Side-chain substitutions in a minibinder against a GmrSD domain protein

The binder covered a largely helical surface of its target, a GmrSD restriction endonuclease domain-containing protein from Escherichia coli. Leucines and aromatic residues lined this surface, with charged side chains around them. The 73-residue binder lay against it mainly through its first two helices. All structures and binding changes described here were computed by a predictive model, not measured.

Target sequence: MSLLRKRRDKSKSLSQKSLIECLTCLERFHFRFNAICRLRPSGIDAKYSVLAVSLDKATNKRSIESTISEAIAYFSAKSPNEKVFNEAFVKNLFYTNKKASQRKLIMYIFERFEKKLRGTNELKLDLVSLEHIGAQSSFDSKVVGLMGNLLPLCFTLNESCKNDSLSKKINEYKKSNLKVVNEFIDEYSSNDEEWNAQKVQIRTLSMSAKAYNMI

Starting binder sequence: MDKKEQKELREAFVRFLQIVLFIIESAFEKGDKDLKKLYRSVKRIYDFFREYEDEEEEPDEEFEKIEKIVKKK

The two are predicted to dock like this:
Amino acid sequence: MSLLRKRRDKSKSLSQKSLIECLTCLERFHFRFNAICRLRPSGIDAKYSVLAVSLDKATNKRSIESTISEAIAYFSAKSPNEKVFNEAFVKNLFYTNKKASQRKLIMYIFERFEKKLRGTNELKLDLVSLEHIGAQSSFDSKVVGLMGNLLPLCFTLNESCKNDSLSKKINEYKKSNLKVVNEFIDEYSSNDEEWNAQKVQIRTLSMSAKAYNMI
Amino acid sequence: MDKKEQKELREAFVRFLQIVLFIIESAFEKGDKDLKKLYRSVKRIYDFFREYEDEEEEPDEEFEKIEKIVKKK
């Protein structure tokens, strides 16, 4: 059977909207289940095989939509709940110069937040680094690498902020065109209180709730 | 309309591949032996979506990276 014939048959039987919903469900599931919660699936491999075979053999739109609906229900039921996700988000995401393996995942999260805030898909975070709001040299080592202590910031602005207090750093942060940075300024620049471990933990949980619902 | 949906479908597909790549990179660094199971599952879905697209177009960079990692094991 030629690939061209398969494409023609499937284009008549599939809705692009249903396929988008399927892929979005799979992305969300793997983000929550595998990337953040680090859960080890049982039966997921078999369910993927069933989904792929069913999509390949489908002959009408209703059968495809039914197959996708069943897959969505399955992966949604397997997805960790928000409480489990929030605990894992705090426990499993950490970034410092010495513990840098999750840099790409953390940048993925910030990129998704930035796109949501902008309402467009035109911005990439290719040329940014991860800024530690509380400096690595002076902040609590158990807290310094949590998401709540991080901002995406262009390299030159990050260099300008090195080891400064938050009050001084705010002046450099205001030069950023990233909505995530502006959101941080709006939420935290006006309080009289020092940037501390409790504020990092509060922000980490706020970011976790956003990630669970947005991604 | 259809062009907007085609763009949305492509973006959803790329995001799916990106999250899988992050998982596989992390599992490779830890020496996790279940990489092949996830790869096989993802490849089935990948092949389905490539049949929708012209196979003569350039491969997806994320999937090429996934394959390189799995083949090293």
């Amino acid at each position: 059977m030629s690939l061209l014939r398969k494409r023609r048959d499937k284009s008549k039987s599939l809705s692009q909207k249903s396929l988008i919903e399927c892929l979005t469900c799979l992305e969300r599931f793997h983000f929550r289940f595998n990337a953040i919660c680090r859960l080890r699936p049982s039966g997921i491999d078999a369910k993927y095989s069933v989904l792929a075979v069913s999509l390949d053999k489908a002959t009408n739109k209703r059968s495809i939509e039914s197959t996708i609906s069943e897959a969505i229900a399955y992966f949604s039921a397997k997805s960790p709940n928000e409480k489990v996700f929030n605990e894992a988000f705090v426990k499993n995401l950490f970034y410092t110069n010495k513990k840098a393996s999750q840099r790409k995942l953390i940048m993925y999260i910030f990129e998704r937040f930035e796109k949501k805030l902008r309402g467009t898909n035109e911005l990439k975070l290719d040329l940014v680094s991860l800024e530690h709001i509380g400096a690595q040299s002076s902040f609590d080592s158990k807290v310094v690498g949590l998401m709540g202590n991080l901002l995406p910031l262009c390299f030159t602005l990050n260099e300008s902020c090195k080891n400064d207090s938050l009050s001084k750093k705010i002046n450099e942060y205001k030069k950023s065109n990233l909505k995530v940075v502006n959101e941080f300024i709006d939420e935290y620049s006006s309080n009289d209180e020092e940037w501390n471990a409790q504020k990092v933990q509060i922000r980490t949980l706020s970011m976790s709730a956003k990630a669970y619902n947005m991604i | 309309m259809d062009k907007k949906e085609q763009k949305e479908l492509r973006e959803a597909f790329v995001r799916f591949l990106q999250i899988v790549l992050f998982i596989i990179e992390s599992a490779f660094e830890k020496g996790d032996k279940d990489l092949k199971k996830l790869y096989r599952s993802v490849k089935r879905i990948y092949d389905f979506f490539r049949e929708y697209e012209d196979e003569e177009e350039e491969p997806d960079e994320e999937f090429e990276k996934i394959e390189k990692i799995v083949k090293k094991k």

Each mutant was made from the running best and compared with it. Substitutions always refer to the binder.

1. Glutamate 25 to alanine, with glutamate 53 to asparagine, made a much poorer predicted binder. Glu25, in the first helix, had formed a salt bridge with target Lys104, which alanine could not replace. Loop position 53 made no stable contact either way, so the lost bridge was the likelier cause, although contacts elsewhere also disappeared.

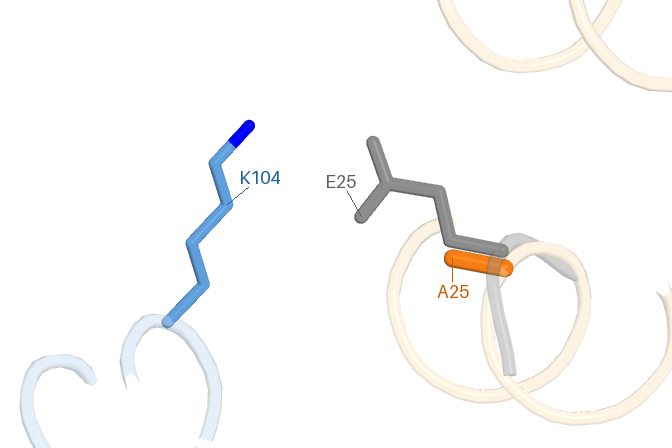
Glutamate 25 to alanine near target Lys104, with the old side chain gray, the new one orange and target residues blue. Throughout, dashed lines are the polar contacts of just the one model drawn; a bond that most other predictions lack is treated as absent in the text.

2. Glutamate 25 to proline and leucine 38 to histidine lowered predicted affinity. The bridge to target Lys104 was again lost, and proline tends to distort helices. In the second helix, residue 38 went from grazing target His30 to grazing target Asp45. The two effects could not be separated.

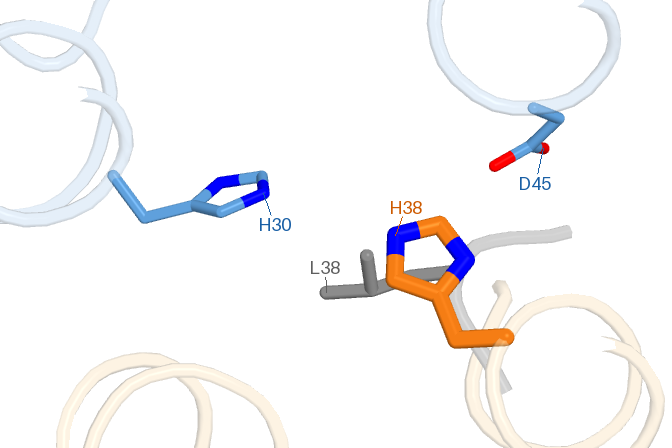
Leucine 38 to histidine, with target His30 and Asp45.

3. Arginine 15 to histidine, combined with glutamate 25 to alanine, was computed to be strongly unfavorable. His15 still lay against target Glu27 and Arg112 and reached Lys115, but lacked arginine's salt bridge to Glu27. The bridge to target Lys104 vanished too, so histidine's share was uncertain.

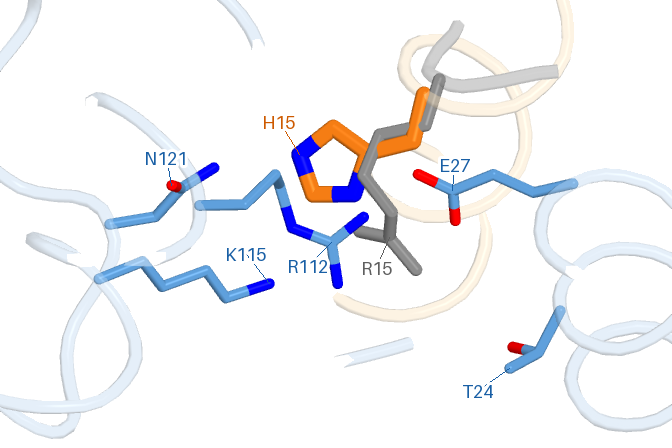
Arginine 15 to histidine, with target Glu27, Arg112 and Lys115.

4. With glutamate 5 to asparagine and leucine 9 to lysine, predicted affinity was much lower. Residue 5 only brushed the target before and after. Lys9 inherited leucine's neighbors, target Leu19 and Ile20, and the binder shifted. Placing a charge against these hydrophobic side chains was probably costly.

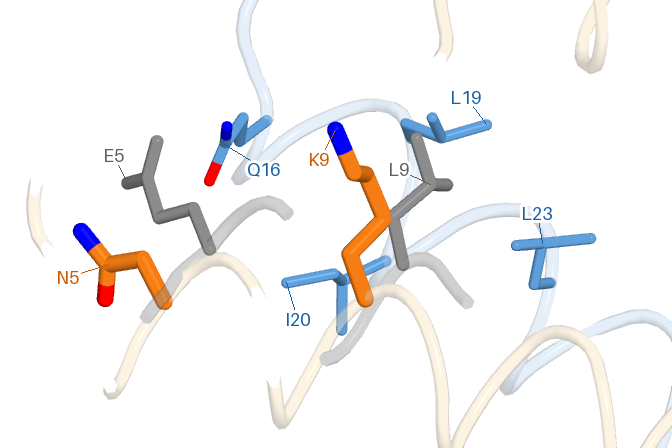
Leucine 9 to lysine and glutamate 5 to asparagine, with target Gln16, Leu19 and Ile20.

5. Phenylalanine 22 to tyrosine and leucine 38 to phenylalanine gave a better predicted binder. Phe22 had rested against target Lys104, Leu105 and Tyr108; tyrosine kept Leu105, met Ala35 and hydrogen-bonded to Gln102. Where Leu38 had scarcely reached the target, Phe38 fitted against its His30 and Tyr48. Either the new hydrogen bond or the fuller aromatic packing could have helped. Both substitutions were carried forward in the new running best.

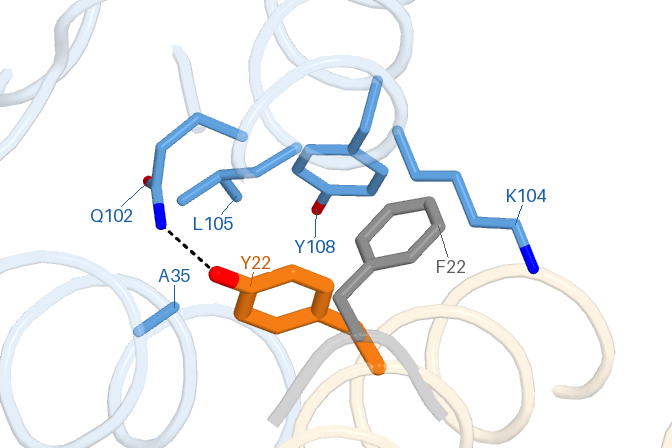
Phenylalanine 22 to tyrosine, with target Ala35, Gln102, Lys104, Leu105 and Tyr108.

6. Leucine 9 to valine left predicted affinity about the same. The shorter side chain kept target Ile20 and exchanged Leu19 for Gln16. Hydrophobic character seemed to matter more here than length, but leucine was retained.

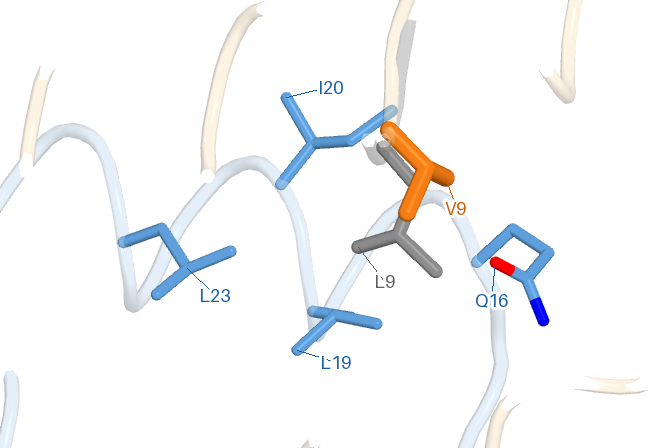
Leucine 9 to valine, with target Gln16, Leu19 and Ile20.

7. Glutamate 5 to asparagine, with glutamate 55 to histidine, was computed to be neutral, and neither was kept. Asn5 stayed against target Gln16 and added Lys17, while loop position 55 had no lasting contact in either form. This tolerance of Asn5 pointed to Lys9 as the liability in mutant 4.

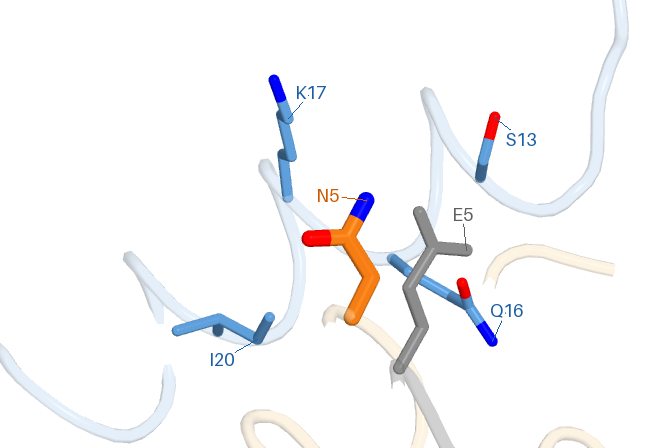
Glutamate 5 to asparagine, with target Gln16 and Lys17.

8. Phenylalanine 38 to arginine and phenylalanine 49 to lysine produced a far poorer predicted binder, which could not be placed reliably on the target. Phe38 had covered target His30 and Tyr48, and Phe49 had covered Leu19, Cys22 and Leu23. Charged, flexible chains presumably could not replace rings on these largely nonpolar patches, though neither substitution was tested alone.

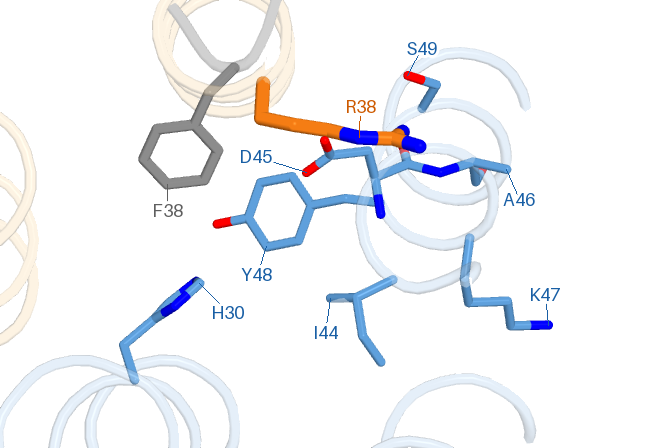
Phenylalanine 38 to arginine, laid onto the earlier design's pose, with target His30, Asp45 and Tyr48.

9. Lysine 4 to histidine made no appreciable difference to predicted affinity. Near the start of the first helix, neither side chain engaged the target consistently.

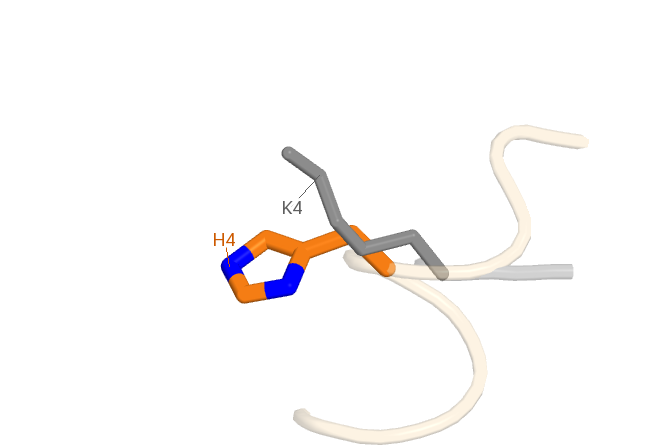
Lysine 4 to histidine, with no target residue close enough to draw.

10. Lysine 4 to tyrosine was likewise computed to be neutral. The larger ring also found no steady partner on the target, and lysine remained.

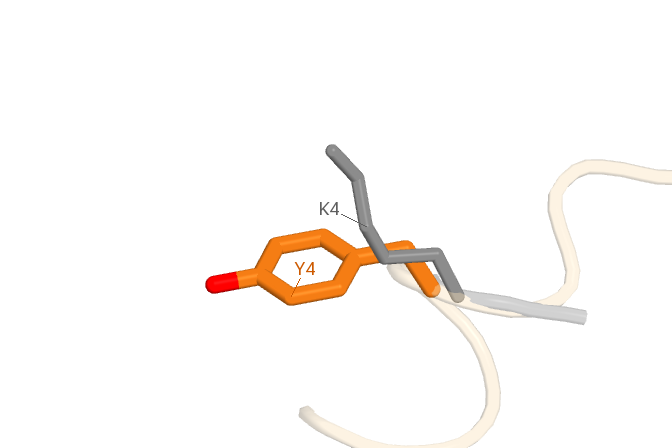
Lysine 4 to tyrosine, with no target residue within drawing range.

11. Glutamate 8 to valine and arginine 44 to isoleucine yielded a comparable predicted binder. Valine preserved the contact with target Ile20, while residue 44 kept target Ala52 and traded Val53 for Asp56. Added hydrophobicity brought no evident net gain, and the running best stood.

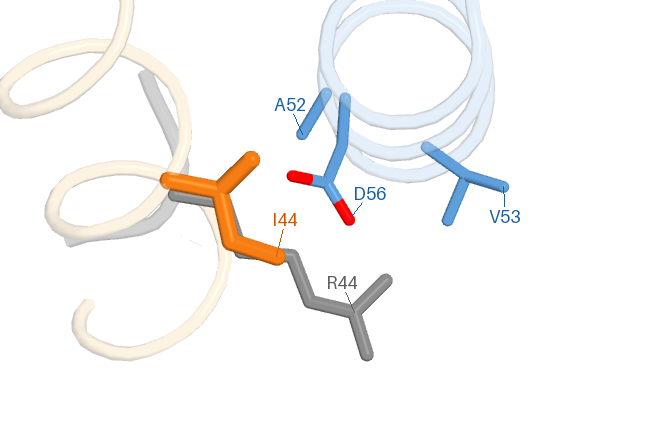
Arginine 44 to isoleucine, with target Ala52, Val53 and Asp56.

12. Predicted affinity hardly moved with phenylalanine 48 to tyrosine and aspartate 60 to isoleucine. The ring at 48 stayed against target Leu55 but left Ile64, and its hydroxyl gained no hydrogen bond to the target. Position 60, in the third helix, remained outside the interface. Neither substitution was adopted.

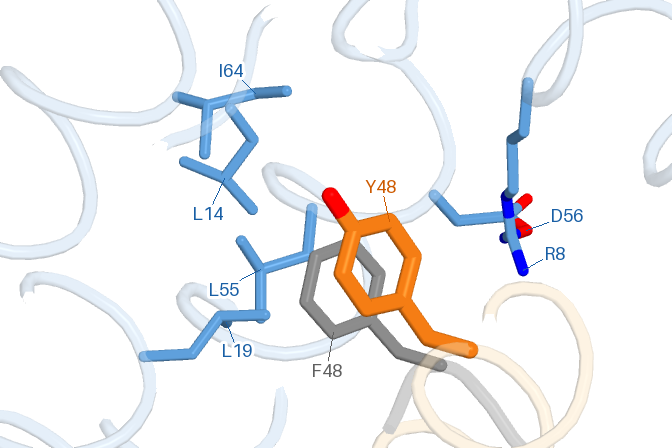
Phenylalanine 48 to tyrosine, with target Leu55 and Ile64.

13. Phenylalanine 13 to alanine, with isoleucine 19 to tyrosine, was computed to be highly unfavorable. Alanine gave up most of the contact with target Leu23. Tyr19 kept isoleucine's target neighbors, Glu27, His30, Phe31 and Tyr108, and added Ala35, but binder Glu25 lost its salt bridge and binder Phe38 left target His30. A cavity at 13, crowding at 19, or both could have been responsible.

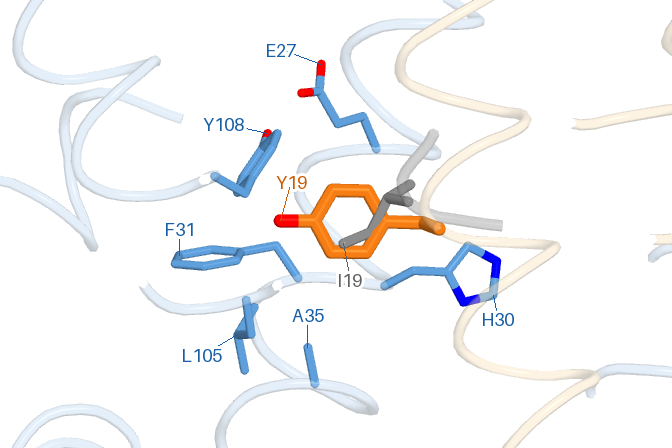
Isoleucine 19 to tyrosine, with target Glu27, His30, Phe31, Ala35 and Tyr108.

14. Methionine 1 to tyrosine and lysine 4 to histidine left predicted affinity essentially unchanged. Like methionine, Tyr1 touched target Gln16, and it added contact with Lys12 and a hydrogen bond to the backbone of Leu14. His4 stayed unengaged. The extra contacts did not explain the flat result, and the pair was not kept.

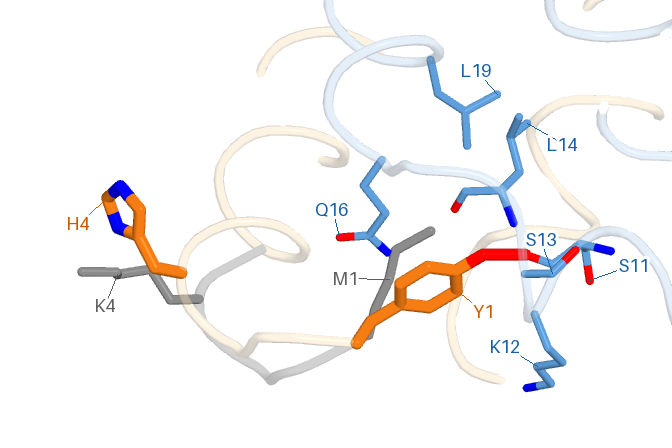
Methionine 1 to tyrosine and lysine 4 to histidine, with target Lys12, Leu14 and Gln16.

15. Phenylalanine 16 to methionine made a poorer predicted binder. In the middle of the first helix, Phe16 had nestled among target Leu23, Leu26 and Tyr48. Methionine kept the leucines but touched Glu27 in place of Tyr48, suggesting that a flexible chain filled this site less well than a ring.

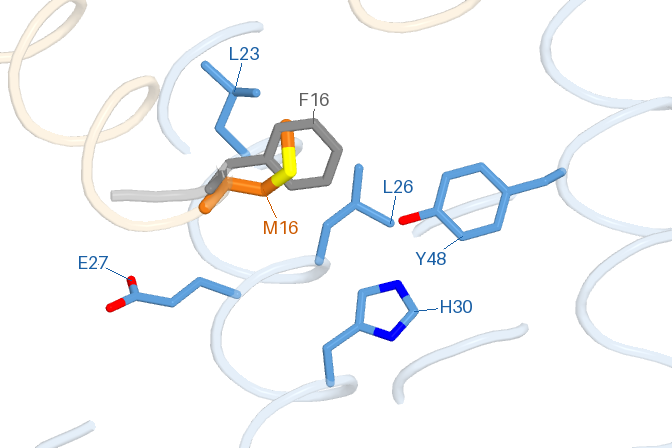
Phenylalanine 16 to methionine, with target Leu23, Leu26, Glu27 and Tyr48.

16. Alanine 12 to glycine and phenylalanine 16 to serine sharply lowered predicted affinity, leaving no dependable binding position. Both original residues had rested on target Leu23. Their smaller replacements removed nonpolar surface, and glycine may also have loosened the helix.

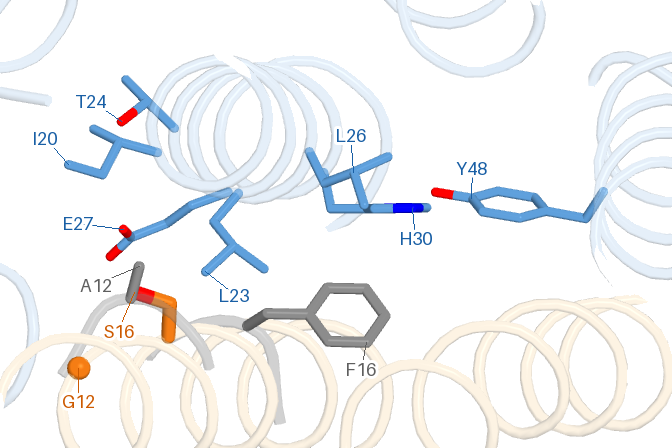
Phenylalanine 16 to serine and alanine 12 to glycine, with target Leu23, Leu26 and Tyr48.

17. Phenylalanine 16 to tyrosine was computed to be favorable. The ring kept target Leu23 and Leu26, gained His30, and now hydrogen-bonded to target Tyr48. The site apparently suited a ring whose hydroxyl could reach a polar partner. This mutant became the running best.

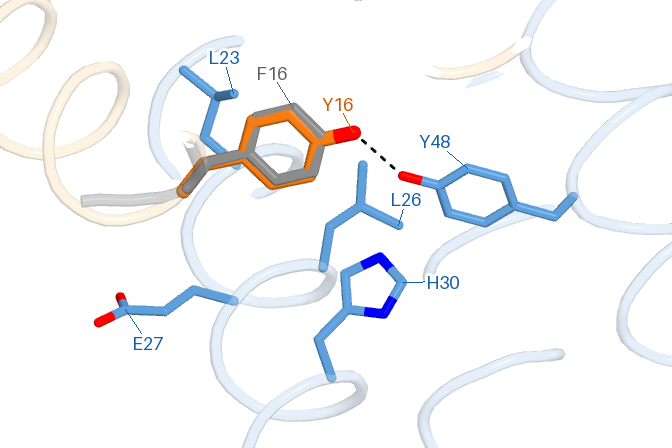
Phenylalanine 16 to tyrosine, with target Leu23, Leu26, His30 and Tyr48.

18. Arginine 15 to tyrosine gave a similar predicted binder and was not retained. Arginine had paired with target Glu27 while lying near the like-charged Arg112. Tyrosine touched both, reached Lys115 and hydrogen-bonded to Asn121, which lost its bond to binder Glu11. Gains and losses seemed to cancel, so this salt bridge appeared replaceable.

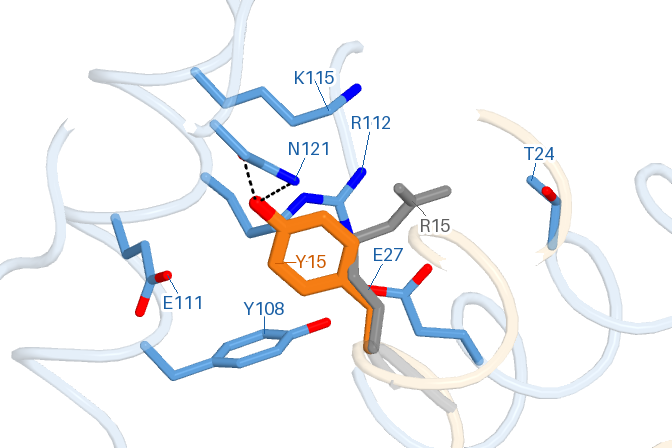
Arginine 15 to tyrosine, with target Glu27, Arg112, Lys115 and Asn121.

The best design overall was mutant 17, carrying Tyr16, Tyr22 and Phe38. Its predicted affinity was much higher than that of the starting binder, and its interface was modelled with confidence.

Final binder sequence: MDKKEQKELREAFVRYLQIVLYIIESAFEKGDKDLKKFYRSVKRIYDFFREYEDEEEEPDEEFEKIEKIVKKK

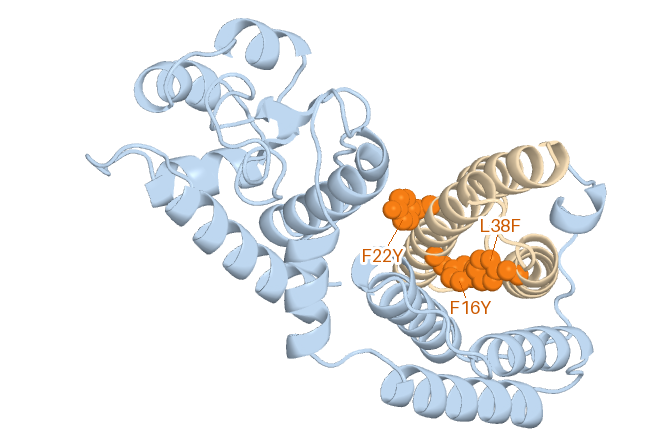
The final complex, with the target pale blue, the binder pale orange and the side chains that differ from the start as orange spheres.

Against this target, the predictions favored a hydrophobic, aromatic-rich face with well-placed polar groups. The clearest preference was for tyrosine at binder position 16, covering target Leu23 and Leu26 and bonding to Tyr48. Binder Tyr22 and Phe38 were favored as a pair, the first reaching target Gln102 and the second covering His30 and Tyr48. Position 9 accepted leucine or valine, whereas positions 4 and 15 and the amino terminus offered no gain with the residues tried.

On the evidence of paired substitutions, the predictions also favored keeping binder Ala12, Phe13 and Phe49 against target Leu23, isoleucine at 19, and Glu25 opposite target Lys104. They argued against positive charges at positions 9, 38 and 49, against giving up the ring at 16, and against shrinking the side chains that covered target Leu23.